Biochemist: One phenylalanine stands out at this site: a large aromatic side chain on a helix of the target, with several greasy binder residues modelled against it. The target is the C-terminal domain of Spo0A, the master regulator of sporulation, here from Erysipelotrichaceae, and the binder is a nanobody. Residues are numbered sequentially along each chain.

Target sequence: MKFDGKYDKVIQEIAEEEGITVQDVRIYMEEAIEKAYSANNPSFMKMFGYKKPTIEEFIEIVTMNLQKSRS

Starting nanobody: QVQLVESGGGLVQAGGSLRLSCAASGYTSSILLMGWFRQAPGKEREGVAAMILGGDETLYADSVKGRFTISRDKGKNTVYLQMDSLKPEDTATYYCAAVLWLGIPSDLYHWGQGTQVTVSS

Modelled complex:
């Protein structure tokens, strides 16, 4: 997978803070992404290219949007 | 409901420094990332700096690299933007933004009300 392992630390810290397993964090994030994708919100689709992102793609893209300085 | 409160803006002479703070409250789930955007009159809002709160990864706009530093308090969802070597072109309203790990809504970012930074020559 693209970005495999890059966000493992991030996911682990969410799991510790929430008091659940890493697997549960991944399941819940996938469900949230699926719900947002299924709503067909134009802003969501524009950001992710009209495809459902993986967890890692989601984190990467929202982080990259904060990095960009172009109008 | 998530609330983000910015503070630390003000008027400063070119070459000076300011430190912005953003405290998050009212969130029902962990914050994935926090960051800063800015908007000057007549310009598009632009990203300035971001921090992924798990793992401490940081990112910066090219225009502020080496001058601005994003950081956080351990154990809290408070982030700071240390702004050094300020220039008149840094003049803008600075907005704190956050993304929750479970709140992946159509309106992705939660926004603060903004704090004004004015850099005089």

Structural biologist: That residue is the target's F58. In the starting model the binder's L32, I104 and L108 all pack on it. Nearby, the target's V62, T63 and L66 continue the greasy surface, while E13, E17 and E18 add negative charge. Everything here is computed: a structure prediction model supplies the poses, and its interface score, not a laboratory assay, decides whether a mutant counts as better or worse.

Biochemist: Start with a double mutant, L to T at position 32 and Y to N at position 109. In the reference, L32 in CDR1 packs on the target's F58 and I59. Y109 in CDR3 hydrogen-bonds to the backbone of V62 and packs on L66. What happens?

Structural biologist: Predicted affinity is far lower, so the starting design remains the reference. The model can't place either new side chain with confidence. Both mutations swap a large side chain for a smaller, more polar one, which probably suits this greasy surface poorly, but the pair can't tell us which matters more.

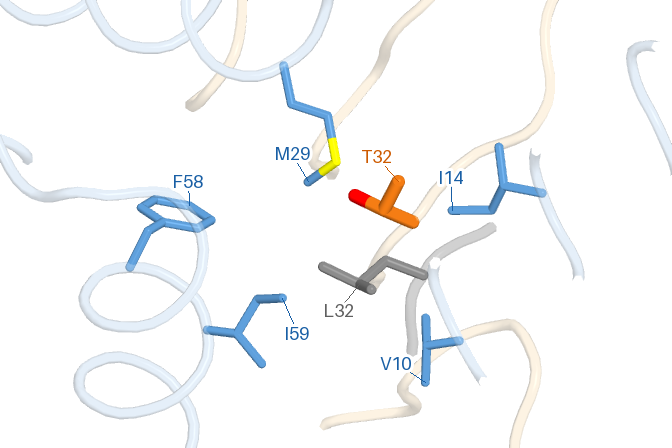
Close-up of L to T at position 32, with the old side chain gray, the new one orange, and the target's V10, I14, M29, F58 and I59 blue. Each close-up shows one of several predicted models, with close polar atoms joined by dashes; the discussion ignores those that don't recur across predictions.

Biochemist: Next, I to Y at position 52, in CDR2. The isoleucine packs on the target's Y7, V10 and T63. Does a bulky aromatic fit there?

Structural biologist: It is predicted to bind better, and this mutant becomes the reference. Y52 keeps those three neighbors, adds I59 and hydrogen-bonds to T63. S30 loses its hydrogen bond to E17. The likely gain is a larger surface plus a hydroxyl that can pair with a polar neighbor.

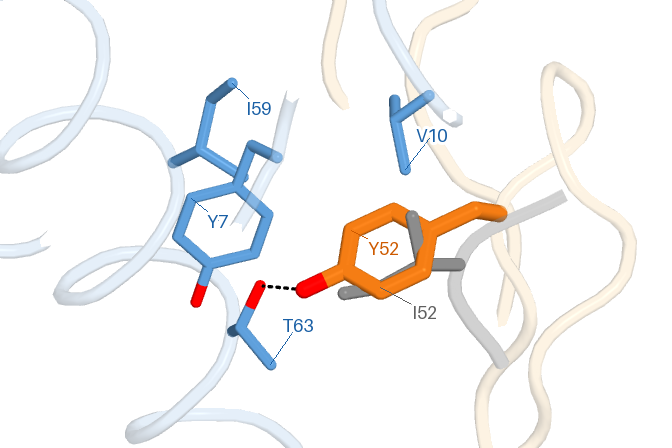
Close-up of I to Y at position 52, with the target's Y7, V10, I59 and T63.

Biochemist: Now L to M at position 32 together with Y to M at position 109. In the new reference L32 packs on I59, while Y109 still bonds to the V62 backbone and packs on L66.

Structural biologist: The calculation disfavors this mutant, and the reference stays. M32 actually touches more of the target: V10, I14 and I59. M109 packs only on V62. Methionine has no hydroxyl to replace tyrosine's hydrogen bond, which may be the cost, though the two mutations aren't separated here.

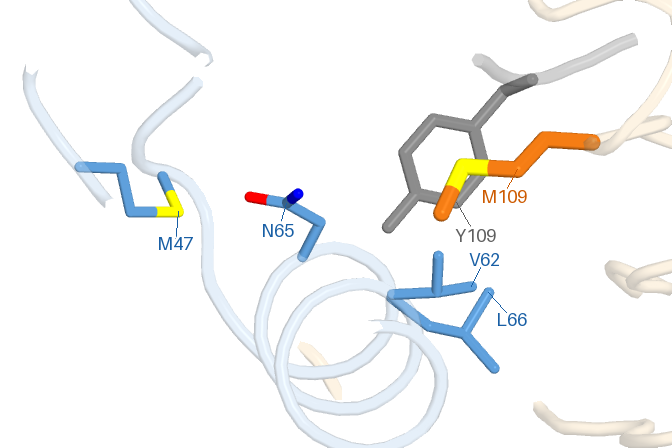
Close-up of Y to M at position 109, with the target's M47, V62, N65 and L66.

Biochemist: What about L to R at position 33 with G to A at position 54? L33, in CDR1, packs on the target's L66. G54, in CDR2, only comes near K9, V10 and E13.

Structural biologist: Predicted binding is much reduced, and the reference is kept. Neither new side chain gets a reliable position. A charged arginine in place of a leucine against L66 is a plausible culprit, but this mutant alone can't clear the alanine.

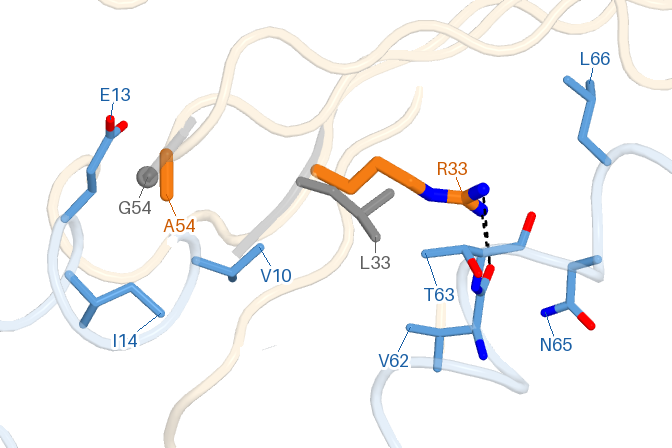
Close-up of L to R at position 33 and G to A at position 54, with the target's V10, E13, I14, V62, T63, N65 and L66.

Biochemist: Then S to A at position 106 and Y to R at position 109, both in CDR3. The backbone of S106 hydrogen-bonds to the target's N41. Y109 has its bond to the V62 backbone and its packing on L66.

Structural biologist: This one is predicted to bind worse, so nothing is carried forward. The model is unsure where both new side chains sit. Arginine brings charge and loses the aromatic ring, which may hurt beside L66, but the alanine's share is unknown.

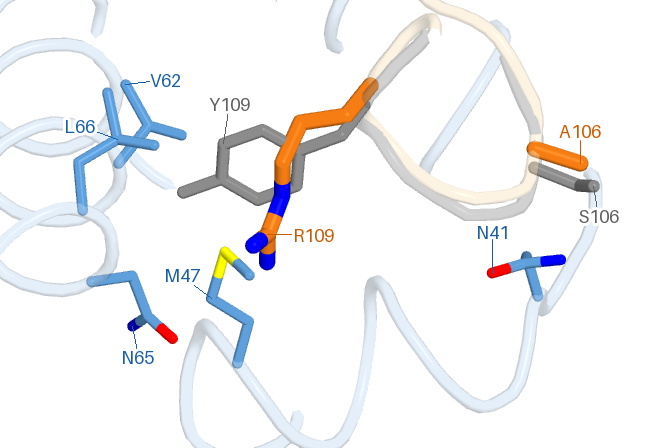
Close-up of S to A at position 106 and Y to R at position 109, with the target's N41, M47, V62, N65 and L66.

Biochemist: Y to F at position 109, alone, asks a cleaner question. The ring stays and only the hydroxyl goes, along with its possible bond to the V62 backbone.

Structural biologist: Predicted affinity is lower, and the reference holds. F109 packs on M47 and V62, but the hydrogen bond is gone and so is the contact with L66. Since phenylalanine differs only by the missing hydroxyl, that group probably earns its place.

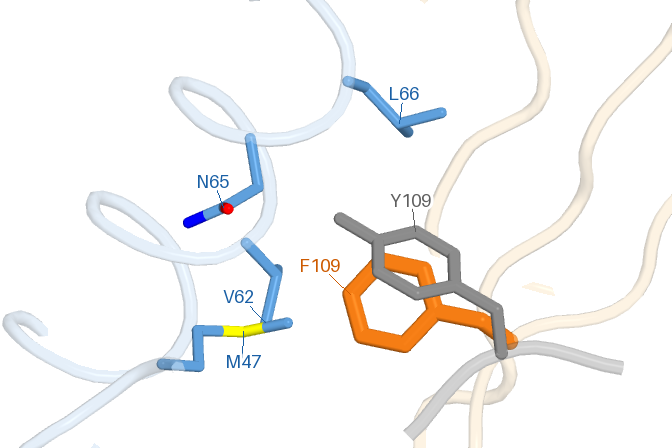
Close-up of Y to F at position 109, with the target's M47, V62, N65 and L66.

Biochemist: Consider S to D at position 29 and L to F at position 100. S29, in CDR1, hydrogen-bonds to the target's E18. L100, in CDR3, sits at the edge of F58.

Structural biologist: The calculation ranks this mutant worse, and the reference is unchanged. D29 keeps only a marginal contact with E18, and F100 is as peripheral to F58 as the leucine was. Two negative side chains facing each other, D29 and E18, would be expected to repel, though the mutations come as a pair.

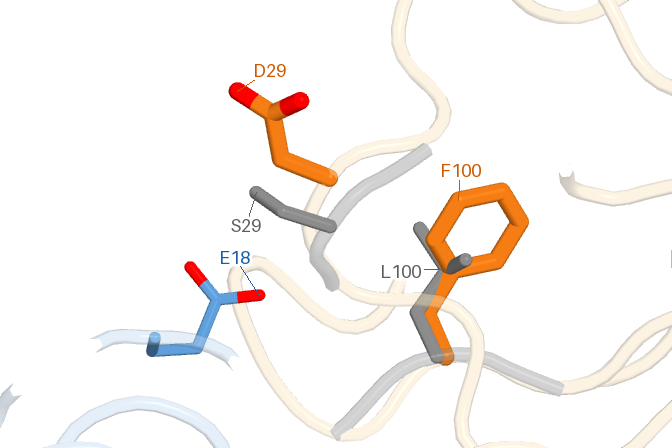
Close-up of S to D at position 29 and L to F at position 100, with the target's E18.

Biochemist: Now G to A at position 54 with S to P at position 106. The glycine barely reaches K9, V10 and E13, and the backbone of S106 bonds to N41.

Structural biologist: Predicted binding is improved, and both mutations enter the reference. A54 packs on E13 and I14, and P106 packs on A39 and N41. Elsewhere, F37 packs on N65 and Y109 hydrogen-bonds to it, while Y52 loses its packing on Y7 and T63, and L102 its packing on Y28. Extra nonpolar surface at both positions may help, but credit can't be divided between them.

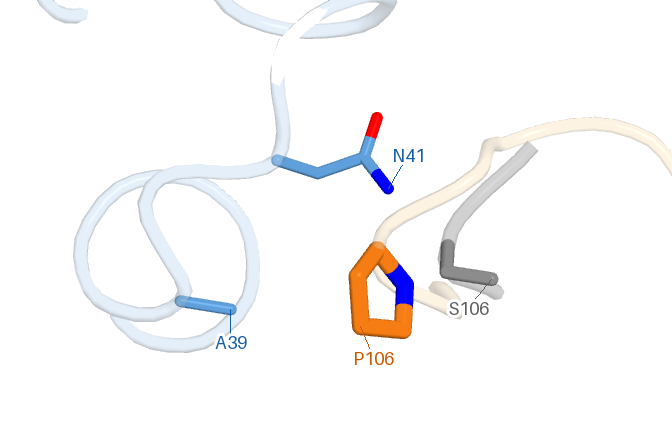
Close-up of S to P at position 106, with the target's A39 and N41.

Biochemist: In this reference Y109 hydrogen-bonds to the target's N65. Suppose Y becomes R at position 109, with nothing else altered.

Structural biologist: It is predicted to bind worse, so the tyrosine stays. R109 keeps a hydrogen bond to N65, yet F37 loses its packing on N65, V99 on F58 and P106 on A39. One polar contact apparently doesn't make up for losing the aromatic ring.

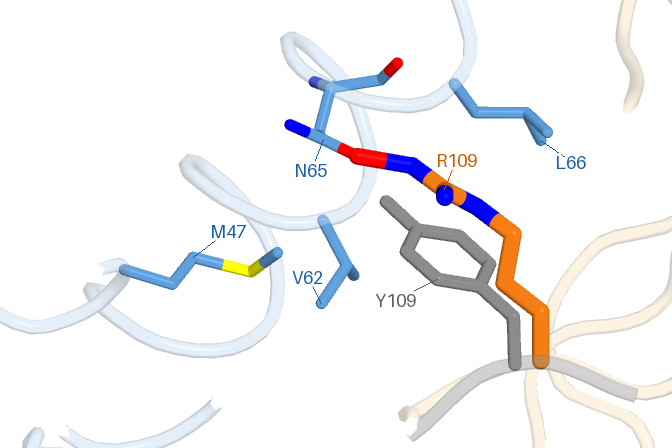
Close-up of Y to R at position 109, with the target's M47, V62, N65 and L66.

Biochemist: G to D at position 103, in CDR3, puts a charge where the glycine only skims the target's A32.

Structural biologist: The calculation favors it, and D103 joins the reference. The aspartate itself makes no steady contact with the target. Around it, E46 packs on S69, L102 on Y28 and L108 on F44, while Y52 loses I59 and P106 loses A39. These contacts don't clearly explain the gain.

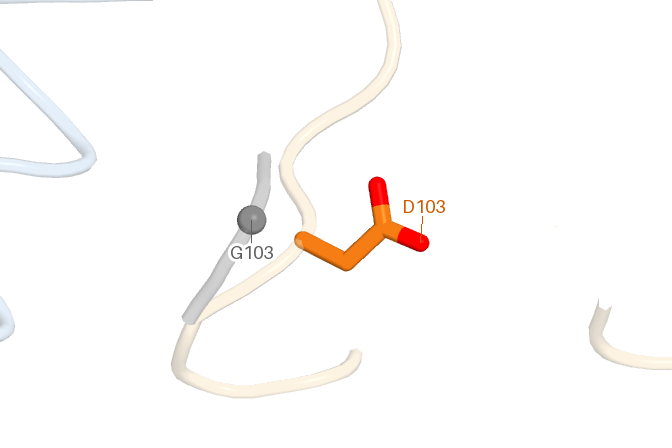
Close-up of G to D at position 103, with no target residue near enough to be drawn.

Biochemist: I104 sits in CDR3 and packs on the target's A32, I33, A36 and F58. What does I to Y at position 104 do?

Structural biologist: Predicted affinity is far lower, and the isoleucine is retained. Y104 still packs on A32, I33 and F58 but not on A36. Y109 also loses its packing on V62 and its bond to N65. The likely problem is size: tyrosine is bulkier than the side chain this spot already holds.

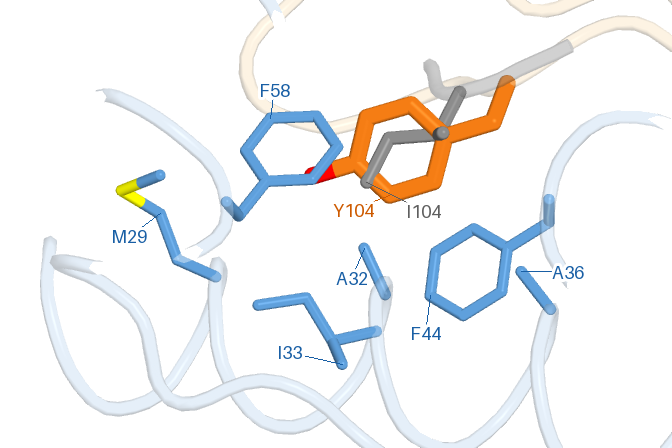
Close-up of I to Y at position 104, with the target's M29, A32, I33, A36, F44 and F58.

Biochemist: Next, E to R at position 57 and L to K at position 102. E57, in CDR2, has no steady contact with the target, and L102, in CDR3, packs on Y28.

Structural biologist: This mutant is predicted to bind better, and both mutations are carried forward. R57 forms a salt bridge with the target's E13, and K102 still packs on Y28. Y109 loses its bond to N65. Opposite charges at R57 and E13 offer a sensible reason, but the lysine could contribute too.

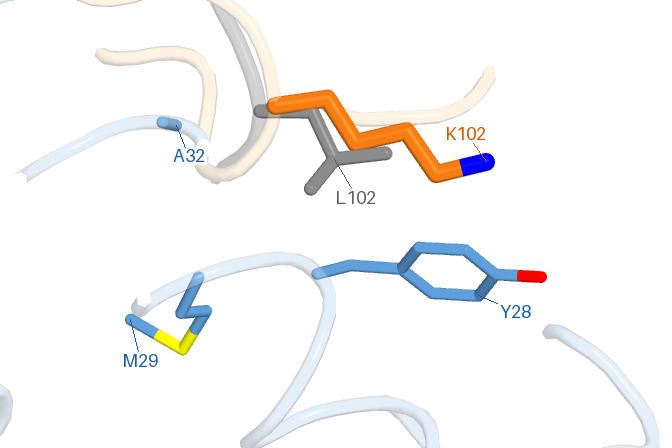
Close-up of L to K at position 102, with the target's Y28, M29 and A32.

Biochemist: Go the other way in size at position 104, I to A. The isoleucine still packs on A32, I33, A36 and F58.

Structural biologist: Predicted binding is reduced, and I104 remains in the reference. A104 reaches only A32. Y109 regains its bond to N65, but L33 loses V62 and E46 loses S69. Alanine is probably too small to fill the space.

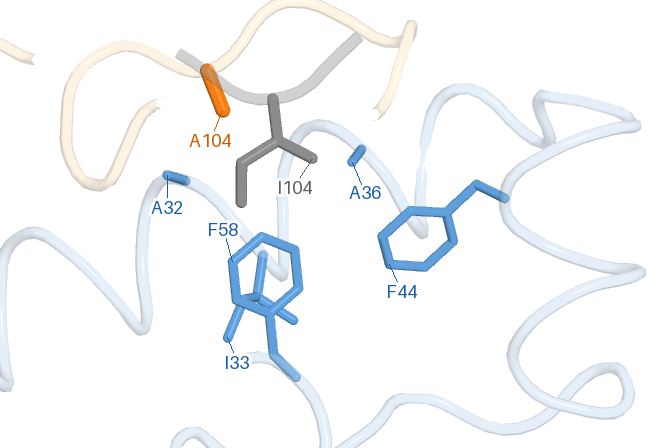
Close-up of I to A at position 104, with the target's A32, I33, A36, F44 and F58.

Biochemist: Take L to I at position 33 with Y to N at position 52. L33 packs on V62 and L66. Y52 packs on V10 and T63 and hydrogen-bonds to T63.

Structural biologist: The mutant is strongly disfavored by the calculation, and the reference stands. I33 packs on V62, T63 and L66, but N52 scarcely meets V10, and the whole pose shifts. Losing the tyrosine's large ring is a reasonable suspect, though the pair doesn't prove it.

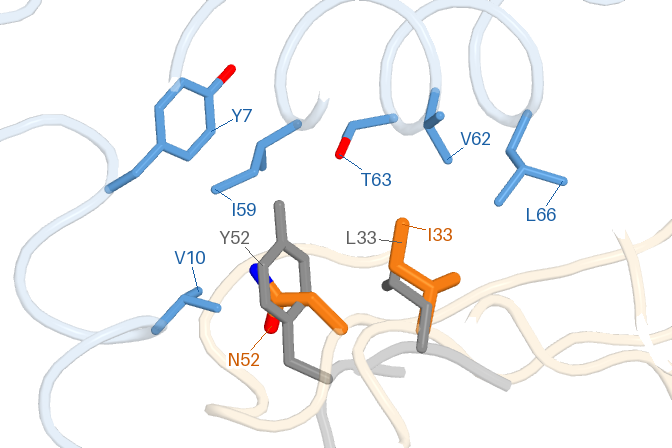
Close-up of L to I at position 33 and Y to N at position 52, with the target's Y7, V10, I59, V62, T63 and L66.

Biochemist: And A to S at position 50, in CDR2, with K to V at position 102? A50 packs on the target's L66, and K102 on Y28.

Structural biologist: Predicted affinity drops sharply, so neither is kept. S50 still packs on L66, while V102 makes only slight contact with Y28 and A32. E46 loses its hydrogen bond to the backbone of R70, and S63 its bond to S69. Valine is shorter than lysine and may not reach as far, but the serine can't be excluded.

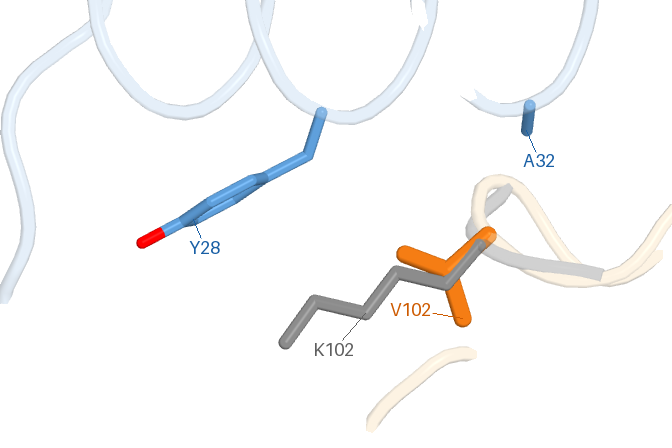
Close-up of K to V at position 102, with the target's Y28 and A32.

Biochemist: Y to T at position 52 tests that residue by itself. The tyrosine has its packing on V10 and T63 and its bond to T63.

Structural biologist: It is predicted to bind far worse, and Y52 stays. T52 has only faint contact with V10 and T63. Threonine keeps a hydroxyl but lacks the ring, so the bulk of the tyrosine seems to matter.

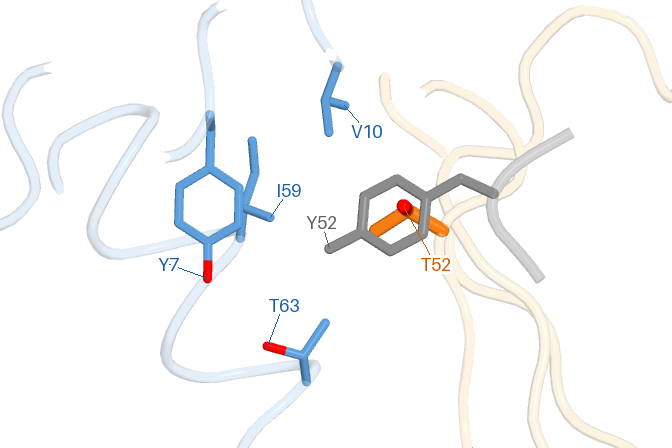
Close-up of Y to T at position 52, with the target's Y7, V10, I59 and T63.

Biochemist: S to Y at position 29 comes with L to R at position 33. S29 lies at the margin of E18, and L33 packs on V62 and L66.

Structural biologist: Predicted binding is much reduced, and the reference is unchanged. Neither new side chain is placed confidently. Arginine's charge is again a poor match for V62 and L66, an inference that also fits the earlier mutant with R33, but the tyrosine's effect remains unknown.

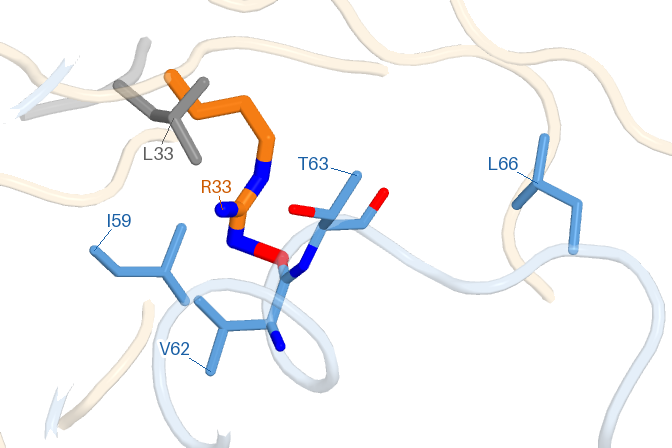
Close-up of L to R at position 33, with the target's I59, V62, T63 and L66.

Biochemist: Now I to Y at position 104 and Y to N at position 109 together. I104 packs on A32, I33, A36 and F58, while Y109 bonds to the V62 backbone and packs on V62 and L66.

Structural biologist: The calculation puts this mutant far below the reference, which is kept. Y104 loses A36, and N109 has no steady contact with the target. Y104 was already far worse by itself, so the drop can't be pinned on the asparagine, although a smaller side chain without a ring would be expected to pack less well.

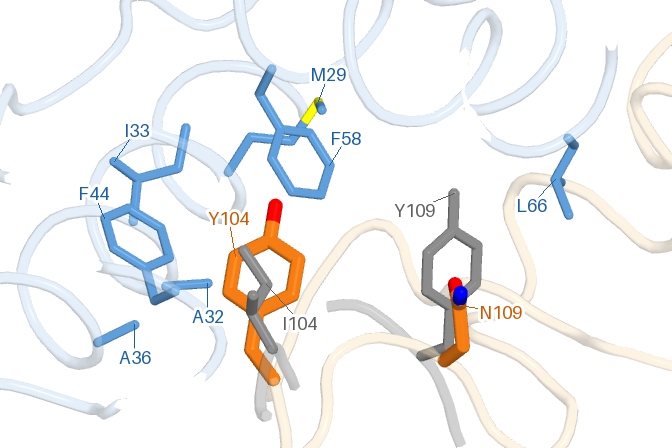
Close-up of I to Y at position 104 and Y to N at position 109, with the target's M29, A32, I33, A36, F44, F58 and L66.

Biochemist: What if R becomes I at position 57, removing the salt bridge to the target's E13?

Structural biologist: Predicted affinity is lower, and R57 stays. I57 only grazes V10. Y52 gains I59 and Y109 a bond to N65, but L33 loses V62. Isoleucine can't pair with E13's charge, which probably explains the loss and supports a useful role for R57.

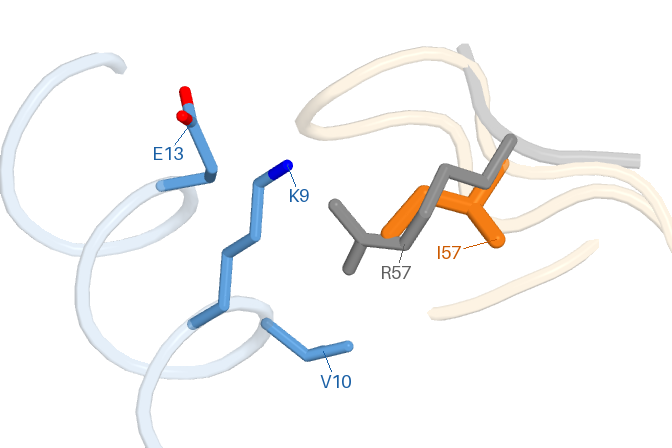
Close-up of R to I at position 57, with the target's K9, V10 and E13.

Biochemist: So which design ends up as the best, and how does it compare with the start?

Structural biologist: It is the reference carrying I52Y, G54A, E57R, L102K, G103D and S106P, and it is predicted to bind far better than the starting design.

Final nanobody: QVQLVESGGGLVQAGGSLRLSCAASGYTSSILLMGWFRQAPGKEREGVAAMYLAGDRTLYADSVKGRFTISRDKGKNTVYLQMDSLKPEDTATYYCAAVLWKDIPPDLYHWGQGTQVTVSS

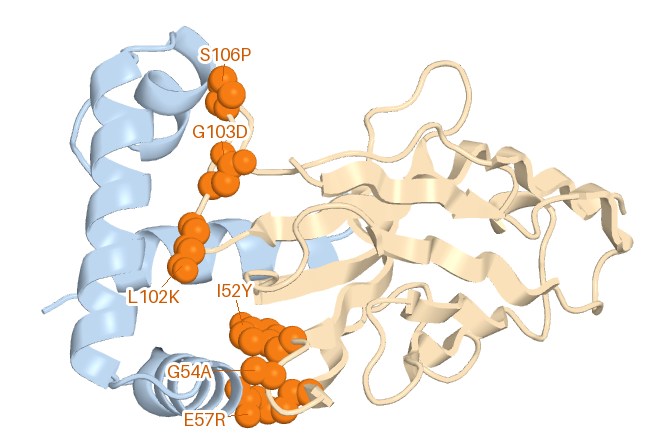
The whole final complex, target pale blue and binder pale orange, with the side chains that differ from the start as orange spheres.

Biochemist: What, then, does this target want from a binder?

Structural biologist: The predictions favor a mostly greasy interface with a few well-placed polar groups. Position 52 wants a large aromatic with a hydroxyl: tyrosine beats isoleucine and threonine in single mutants, by packing on V10 and T63. Position 109 also favors tyrosine, with phenylalanine and arginine each worse alone. Position 104 wants a mid-sized greasy side chain against A32, I33, A36 and F58, since alanine and tyrosine both lose.

Biochemist: And where does charge belong?

Structural biologist: At position 57, where arginine can meet E13. Avoid it at position 33, where leucine faces V62 and L66; both arginine mutants there are far worse, though each carries a second mutation. Lysine at 102 and the alanine and proline at 54 and 106 look favorable, but only as parts of pairs. Aspartate at 103 helps by itself, for no clear reason. W101 packs on I14, E18, V25, Y28 and M29 in the final model, but no mutant tests it, so its importance is only a guess.